A nanobody against a Bacteroidota toxin

An exposed valine, set on a helix among acidic and basic side chains, lay at the centre of a nanobody's site on a toxin from Bacteroidota. Variants of this 124-residue binder were each compared with the working design, meaning the best one so far. All structures and binding effects described here were computed, not measured.

The target sequence: MPTRHEVQRFLDDFFVKYRIFDILFIERKNPKNAETLLRLEISTAKRRQIIEAISTDDYVEGPLADTLYQCGDMWFFGRNYHNHELYIKISMGRVNSNVLCISFHEAERTMEYPFKKSL

The starting nanobody: EVQLVESGGGLVKPGGSLRLSCAASGFTVSSRVMAWFRQAPGKEREFVSAILTPGETLYADSVKGRFTISRDNAKNSLYLQMNSLRAEDTAVYYCAAFRTDGIRRKGGNDALYWGQGTLVTVSS

This is the structural model for those sequences.
Amino acid sequence: MPTRHEVQRFLDDFFVKYRIFDILFIERKNPKNAETLLRLEISTAKRRQIIEAISTDDYVEGPLADTLYQCGDMWFFGRNYHNHELYIKISMGRVNSNVLCISFHEAERTMEYPFKKSL
Amino acid sequence: EVQLVESGGGLVKPGGSLRLSCAASGFTVSSRVMAWFRQAPGKEREFVSAILTPGETLYADSVKGRFTISRDNAKNSLYLQMNSLRAEDTAVYYCAAFRTDGIRRKGGNDALYWGQGTLVTVSS
């Protein structure tokens, strides 16, 4: 498991690259991402805002290697939106190209946040 | 204390070359995203090039193939090799170091630390 500092380093790199090359939202065979946007009435602008607010407190899991297309390691975060817990999977993507949002949908189980303050 | 000091600017003819340097102190250049920005008279500061912490390089479309960003960890310095210079490259060039949370700052203040700038003039 990475340290909080390692997660912050990833986020710093990711968001600089995001600003310069923009983010690409991956269309998957399973339409969970699109269904979540429709059901929760999340606009494209709001989706961007939710991703842009990710911090180390939101870290869930990763990095995990992308074995399908070798587009870089996958990093997993959770964000609460109007009492819905969103599962968000992002990646640096290919060299000199968009960063990727691979998953953006409601969590299918309770997620744990190793760096979030507990009681 | 973090400091960034640019050098290497000057007057050059179109088609010429310059190499800008940025000496960093107070942090290791490989520990943060480092970048070059530029500002022409009457225009907003614009992105030129960046190098991410693992070493991936990024370029604005207007400079791709002409400019090369690099860093030297032993000298704790950032460089911009500028070739095939054009009149529209005339600007004050700024070295920048990004914060650990920097991209989320409002108002386009993505970098925490800026150098004072070095003037590049491309003119006949």

Residues were numbered sequentially along each chain, not by an antibody scheme. In the starting model, the target's valine, V16, was met by the binder's V33 in CDR1, L52 in CDR2 and F98 in CDR3. The binder's framework F47 covered target I20, and its L58 lay against target K17 and F21. Around these, binder T53 hydrogen-bonded to target D13, while binder E56 and D110 formed salt bridges with target K17 and R19, respectively.

The first design combined G102R and D110E in CDR3 and was a poorer predicted binder than the start. D110 had rested against target R19 and paired with its charge, whereas the longer glutamate made no lasting contact. Position 102 engaged the target with neither side chain, although binder T100 gained a contact with target D12. The lost salt bridge was a plausible cause, but the two changes were not separated.

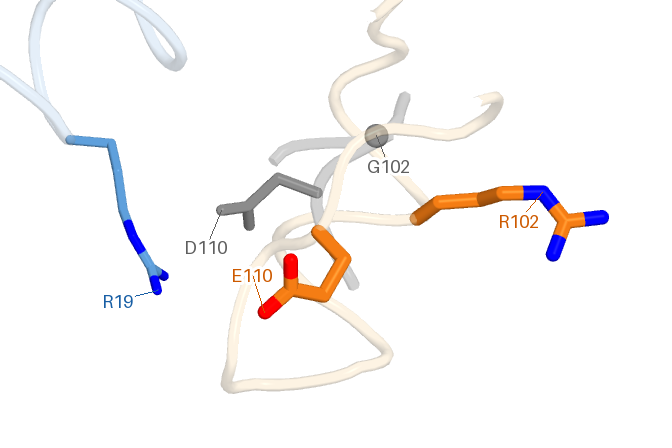
D110E and G102R are shown with target R19, with old side chains in gray, new ones in orange and the target residue in blue. The close-ups each come from a single predicted structure, whose polar contacts are dashed; the text goes by what most predictions agree on, which may be fewer bonds.

T100R, also in CDR3, made a far poorer predicted binder. The threonine had only grazed target Q8 and D12. An arginine might have been expected to pair with that aspartate, but the variant could not be placed reliably on the target, perhaps because the long side chain lacked room.

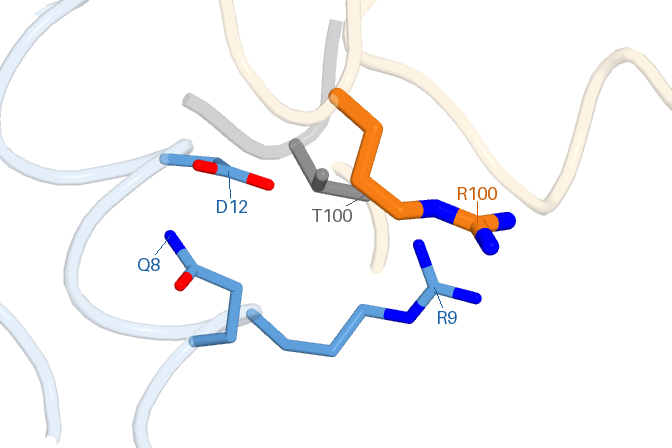
T100R is shown with target Q8, R9 and D12.

With D110S alone, the nanobody was a poorer predicted binder. Serine could not replace the negative charge that had faced target R19, and the modelled complex became uncertain. Together with the glutamate design, this suggested that both the charge and the length of aspartate suited the position.

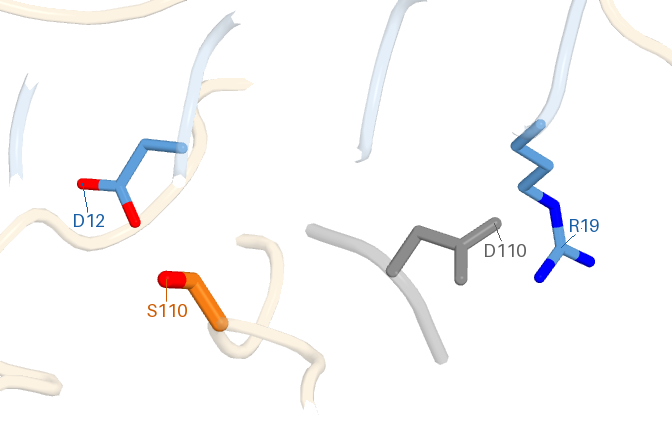
D110S is shown with target D12 and R19, the variant laid onto the working design's pose.

Pairing V33I with T100S also gave a poorer predicted binder. V33 had sat against target D13 and V16, and T100 at the margin near target Q8 and D12. One change added a carbon and the other removed one, yet no dependable structure emerged to show which was responsible.

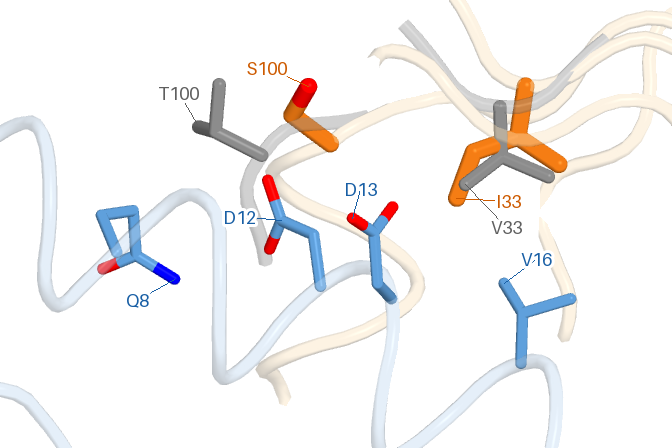
V33I and T100S are shown with target Q8, D12, D13 and V16.

The design carrying L52Y and T100Y was a far poorer predicted binder. L52 had fitted against target D13 and V16, while T100 had made only glancing contact. Either aromatic ring could have crowded the helix, though the binder's placement was too uncertain to confirm it.

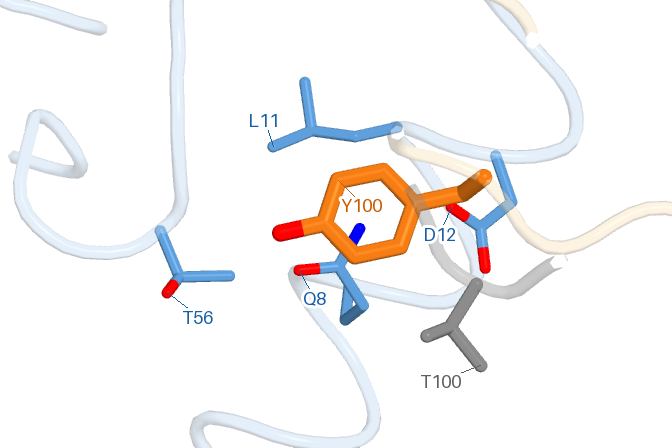
T100Y is shown with target Q8, L11, D12 and T56, the variant laid onto the working design's pose.

L58N in CDR2 and R104Y in CDR3 together produced a much poorer predicted binder. L58 had lain on target K17 and F21. R104 had reached target F15 and E52 and hydrogen-bonded to the backbone of target I54. No reliable arrangement was found for the variant. Putting a polar amide beside target F21 may have been costly, as may losing the arginine's reach.

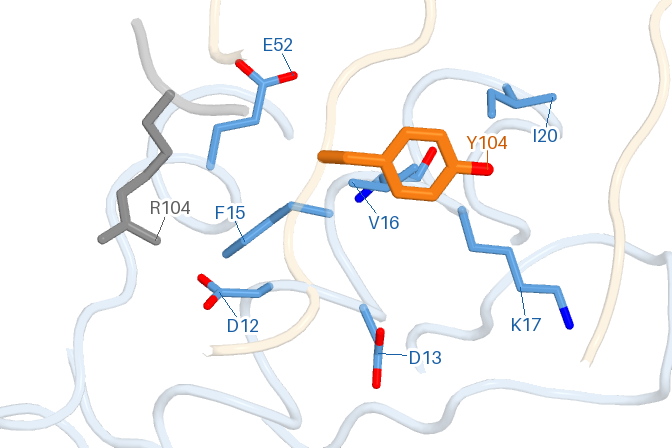
R104Y is shown with target residues including F15, V16 and E52, the variant laid onto the working design's pose.

G107L and G108L, adjacent changes in CDR3, yielded a better predicted binder. G107 had made no lasting contact, but L107 settled against target I20, a natural pairing of aliphatic side chains. Position 108 lost its faint contact with target R19, while binder R105 gained a backbone hydrogen bond to that residue. Added nonpolar contact or a less flexible loop could have helped, and neither leucine could be credited alone. Both were carried into the working design.

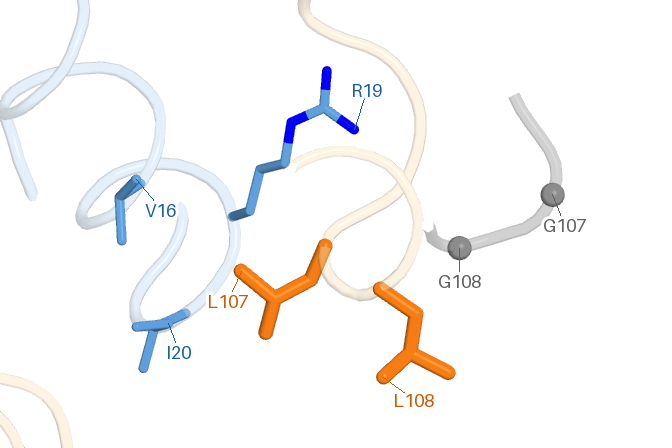
G107L and G108L are shown with target V16, R19 and I20, the earlier binder laid onto the new pose.

On that background, P54S in CDR2 made a far better predicted binder. The proline had only brushed target D13, whereas the serine formed a backbone hydrogen bond to it. Proline has no amide hydrogen, so replacing it probably freed the main chain to donate to the carboxylate. The gain came despite the loss of contacts between binder T53 and target R9, binder R105 and target R19, and binder L107 and target I20. S54 joined the two leucines in the working design.

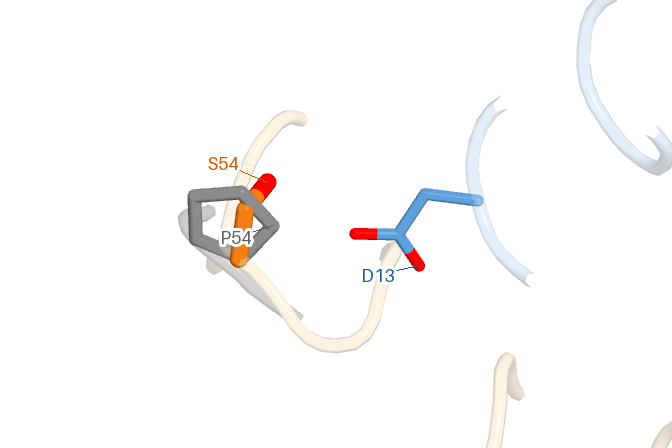
P54S is shown with target D13.

T53R with S54H gave a predicted binder about equal to this working design. R53 gave up threonine's side-chain hydrogen bond to target D13 but kept the backbone one, extended along target R9 and D12, and formed a salt bridge with the latter. H54 kept its own backbone bond to target D13 and added a side-chain bond. CDR3 also gained contacts with target R19 and E52. The contacts did not explain why this richer interface brought no benefit, and neither change was kept.

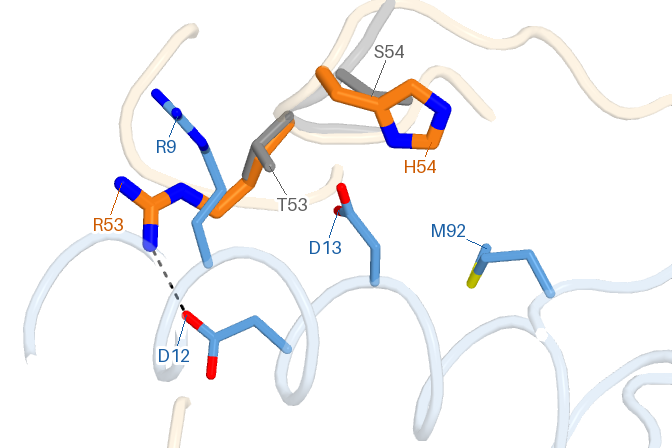
T53R and S54H are shown with target R9, D12, D13 and M92.

Two CDR3 changes, F98S and K106S, left the nanobody a poorer predicted binder. S98 no longer reached target V16, and S106 only skimmed target R19, to which the lysine had made a backbone hydrogen bond. Binder R105 picked up such a bond instead. Uncovering the central valine was a likely cost, although the change at 106 may have contributed.

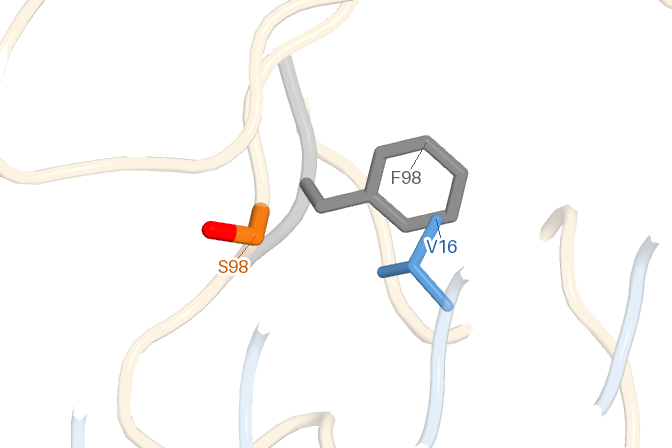
F98S is shown with target V16.

F98Y alone made neither a better nor a poorer predicted binder. Tyrosine lay against target V16 as phenylalanine had, suggesting that the ring supplied the contact and the hydroxyl mattered little. The working design kept F98.

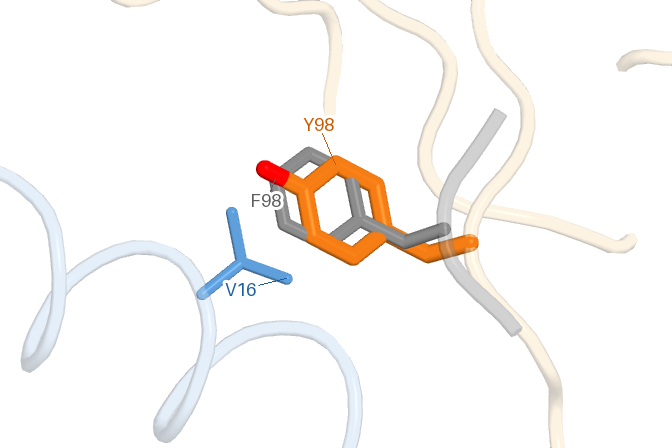
F98Y is shown with target V16.

After D101T in CDR3, the nanobody was about as good a predicted binder as before. The aspartate had scarcely met target Q8 and D12, while the threonine hydrogen-bonded to both and added a backbone bond to D12. Such bonds at an exposed edge may merely have replaced bonds to water. The change was not retained.

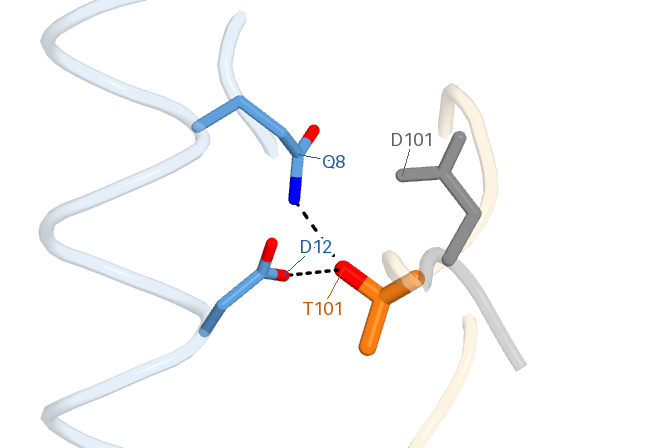
D101T is shown with target Q8 and D12.

Combining L52G with R105Y resulted in a far poorer predicted binder. Glycine removed the side chain that had covered target D13 and V16, and tyrosine replaced a CDR3 arginine lying loosely beside target R19. A cavity at the centre seemed the likelier problem, but there was no trustworthy structure in which to check.

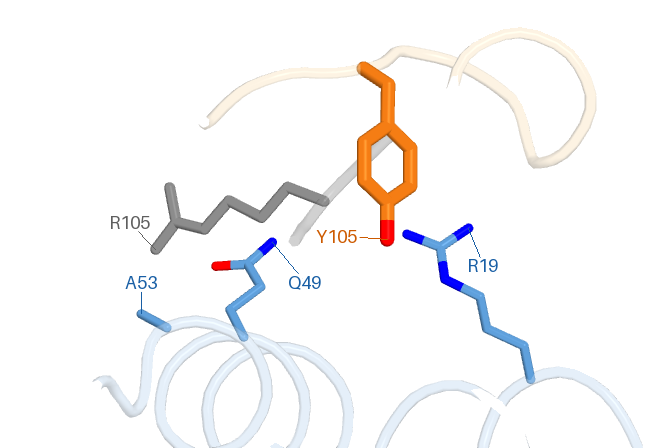
R105Y is shown with target R19, Q49 and A53, the variant laid onto the working design's pose.

The L52A and T100L design was likewise a much poorer predicted binder, with no well-defined position on the target. Alanine was probably too short to take over leucine's contacts with target D13 and V16. However, enlarging T100, near target D12, had already been harmful with arginine, so either change could have been responsible.

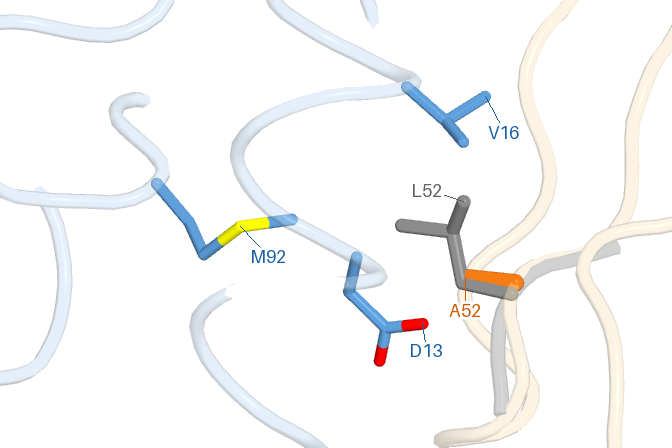
L52A is shown with target D13, V16 and M92.

F98Y together with R105L gave a comparable predicted binder. The ring at 98 again stayed on target V16, and L105 replaced a slight contact with target R19 by closer ones with target Y18, R19 and E52. Since F98Y alone had been neutral, position 105 appeared not to need its positive charge. Neither change was carried forward.

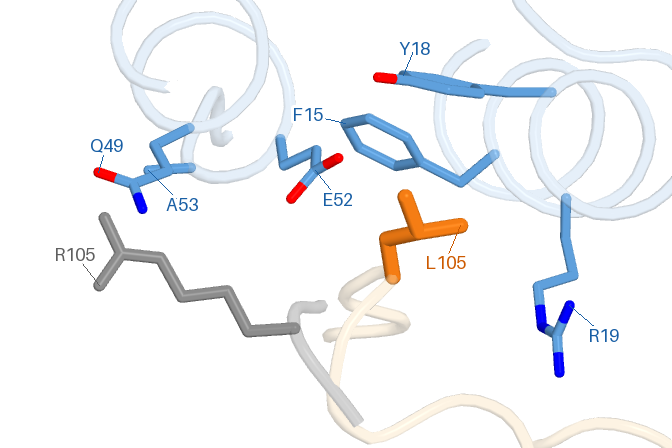
R105L is shown with target F15, Y18, R19, Q49, E52 and A53.

T57A in CDR2 left an essentially unchanged predicted binder. Threonine and alanine both lay just within reach of target N96, consistent with a side chain that contributed little. Binder R105 regained its backbone hydrogen bond to target R19, and the working design stayed as it was.

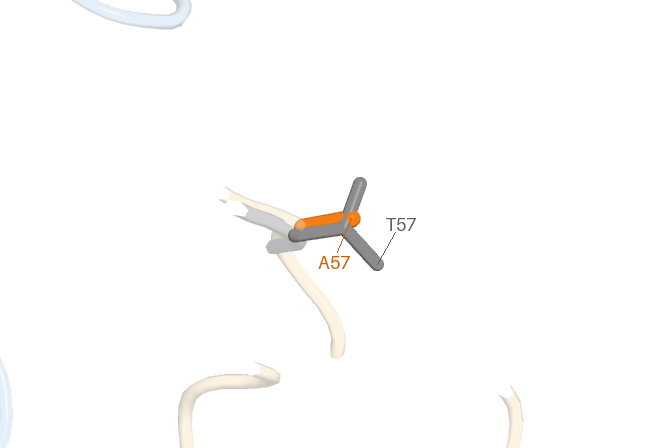
T57A is shown with no target residue near enough to be drawn.

With L52Y and L108W, the nanobody became a far poorer predicted binder. L52 had pressed on target D13 and V16, whereas L108 had only grazed target R19, and the variant could not be positioned with confidence. Both designs containing Y52 thus fared badly, which pointed to a poor fit for the ring without clearing the tryptophan.

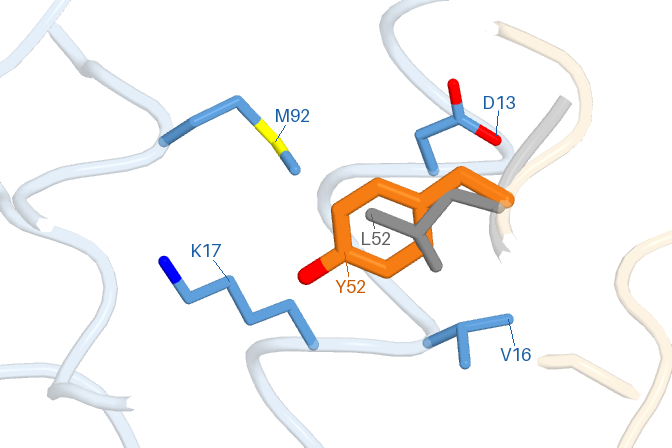
L52Y is shown with target D13, V16, K17 and M92.

The best design overall carried P54S, G107L and G108L. It was a far better predicted binder than the start, and its interface was modelled with confidence.

Its sequence: EVQLVESGGGLVKPGGSLRLSCAASGFTVSSRVMAWFRQAPGKEREFVSAILTSGETLYADSVKGRFTISRDNAKNSLYLQMNSLRAEDTAVYYCAAFRTDGIRRKLLNDALYWGQGTLVTVSS

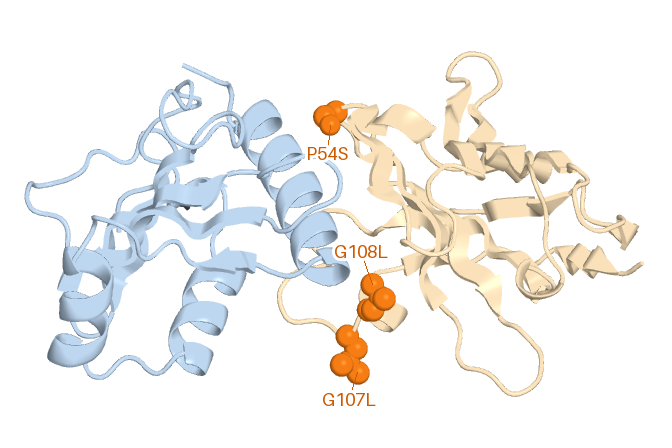
The whole final complex is shown with the target in pale blue, the binder in pale orange and the side chains that differ from the start as orange spheres.

Against this target, the predictions favored a nonpolar centre bordered by well-placed polar groups. The binder's V33, L52 and F98 covered target V16, its F47 covered target I20, and its L58 lay on target K17 and F21. Position 98 accepted either phenylalanine or tyrosine. Position 52 appeared to need leucine's size, since every design with a larger or smaller residue there fared far worse, although each also carried a second change.

At the border, the predictions favored hydrogen bonds to target D13 from binder positions 53 and 54, where an available backbone seemed to matter more than the particular side chain. Binder E56 paired with target K17, and binder Y59 made a backbone hydrogen bond to target N96. In CDR3, I103 lay on target F15 and, like K106, made a backbone bond to target R19. Aspartate was preferred at binder position 110 on the starting background, and the leucine pair over glycines at 107 and 108, though none of these held a steady contact in the final model.

The choices to avoid in the binder, as predicted, were proline at 54, arginine and possibly other bulky residues at 100, serine at 110, and probably any loss of nonpolar cover over target V16. Extra contacts at the rim, whether with target Q8, D12 or Y18, were not enough to make a better predicted binder.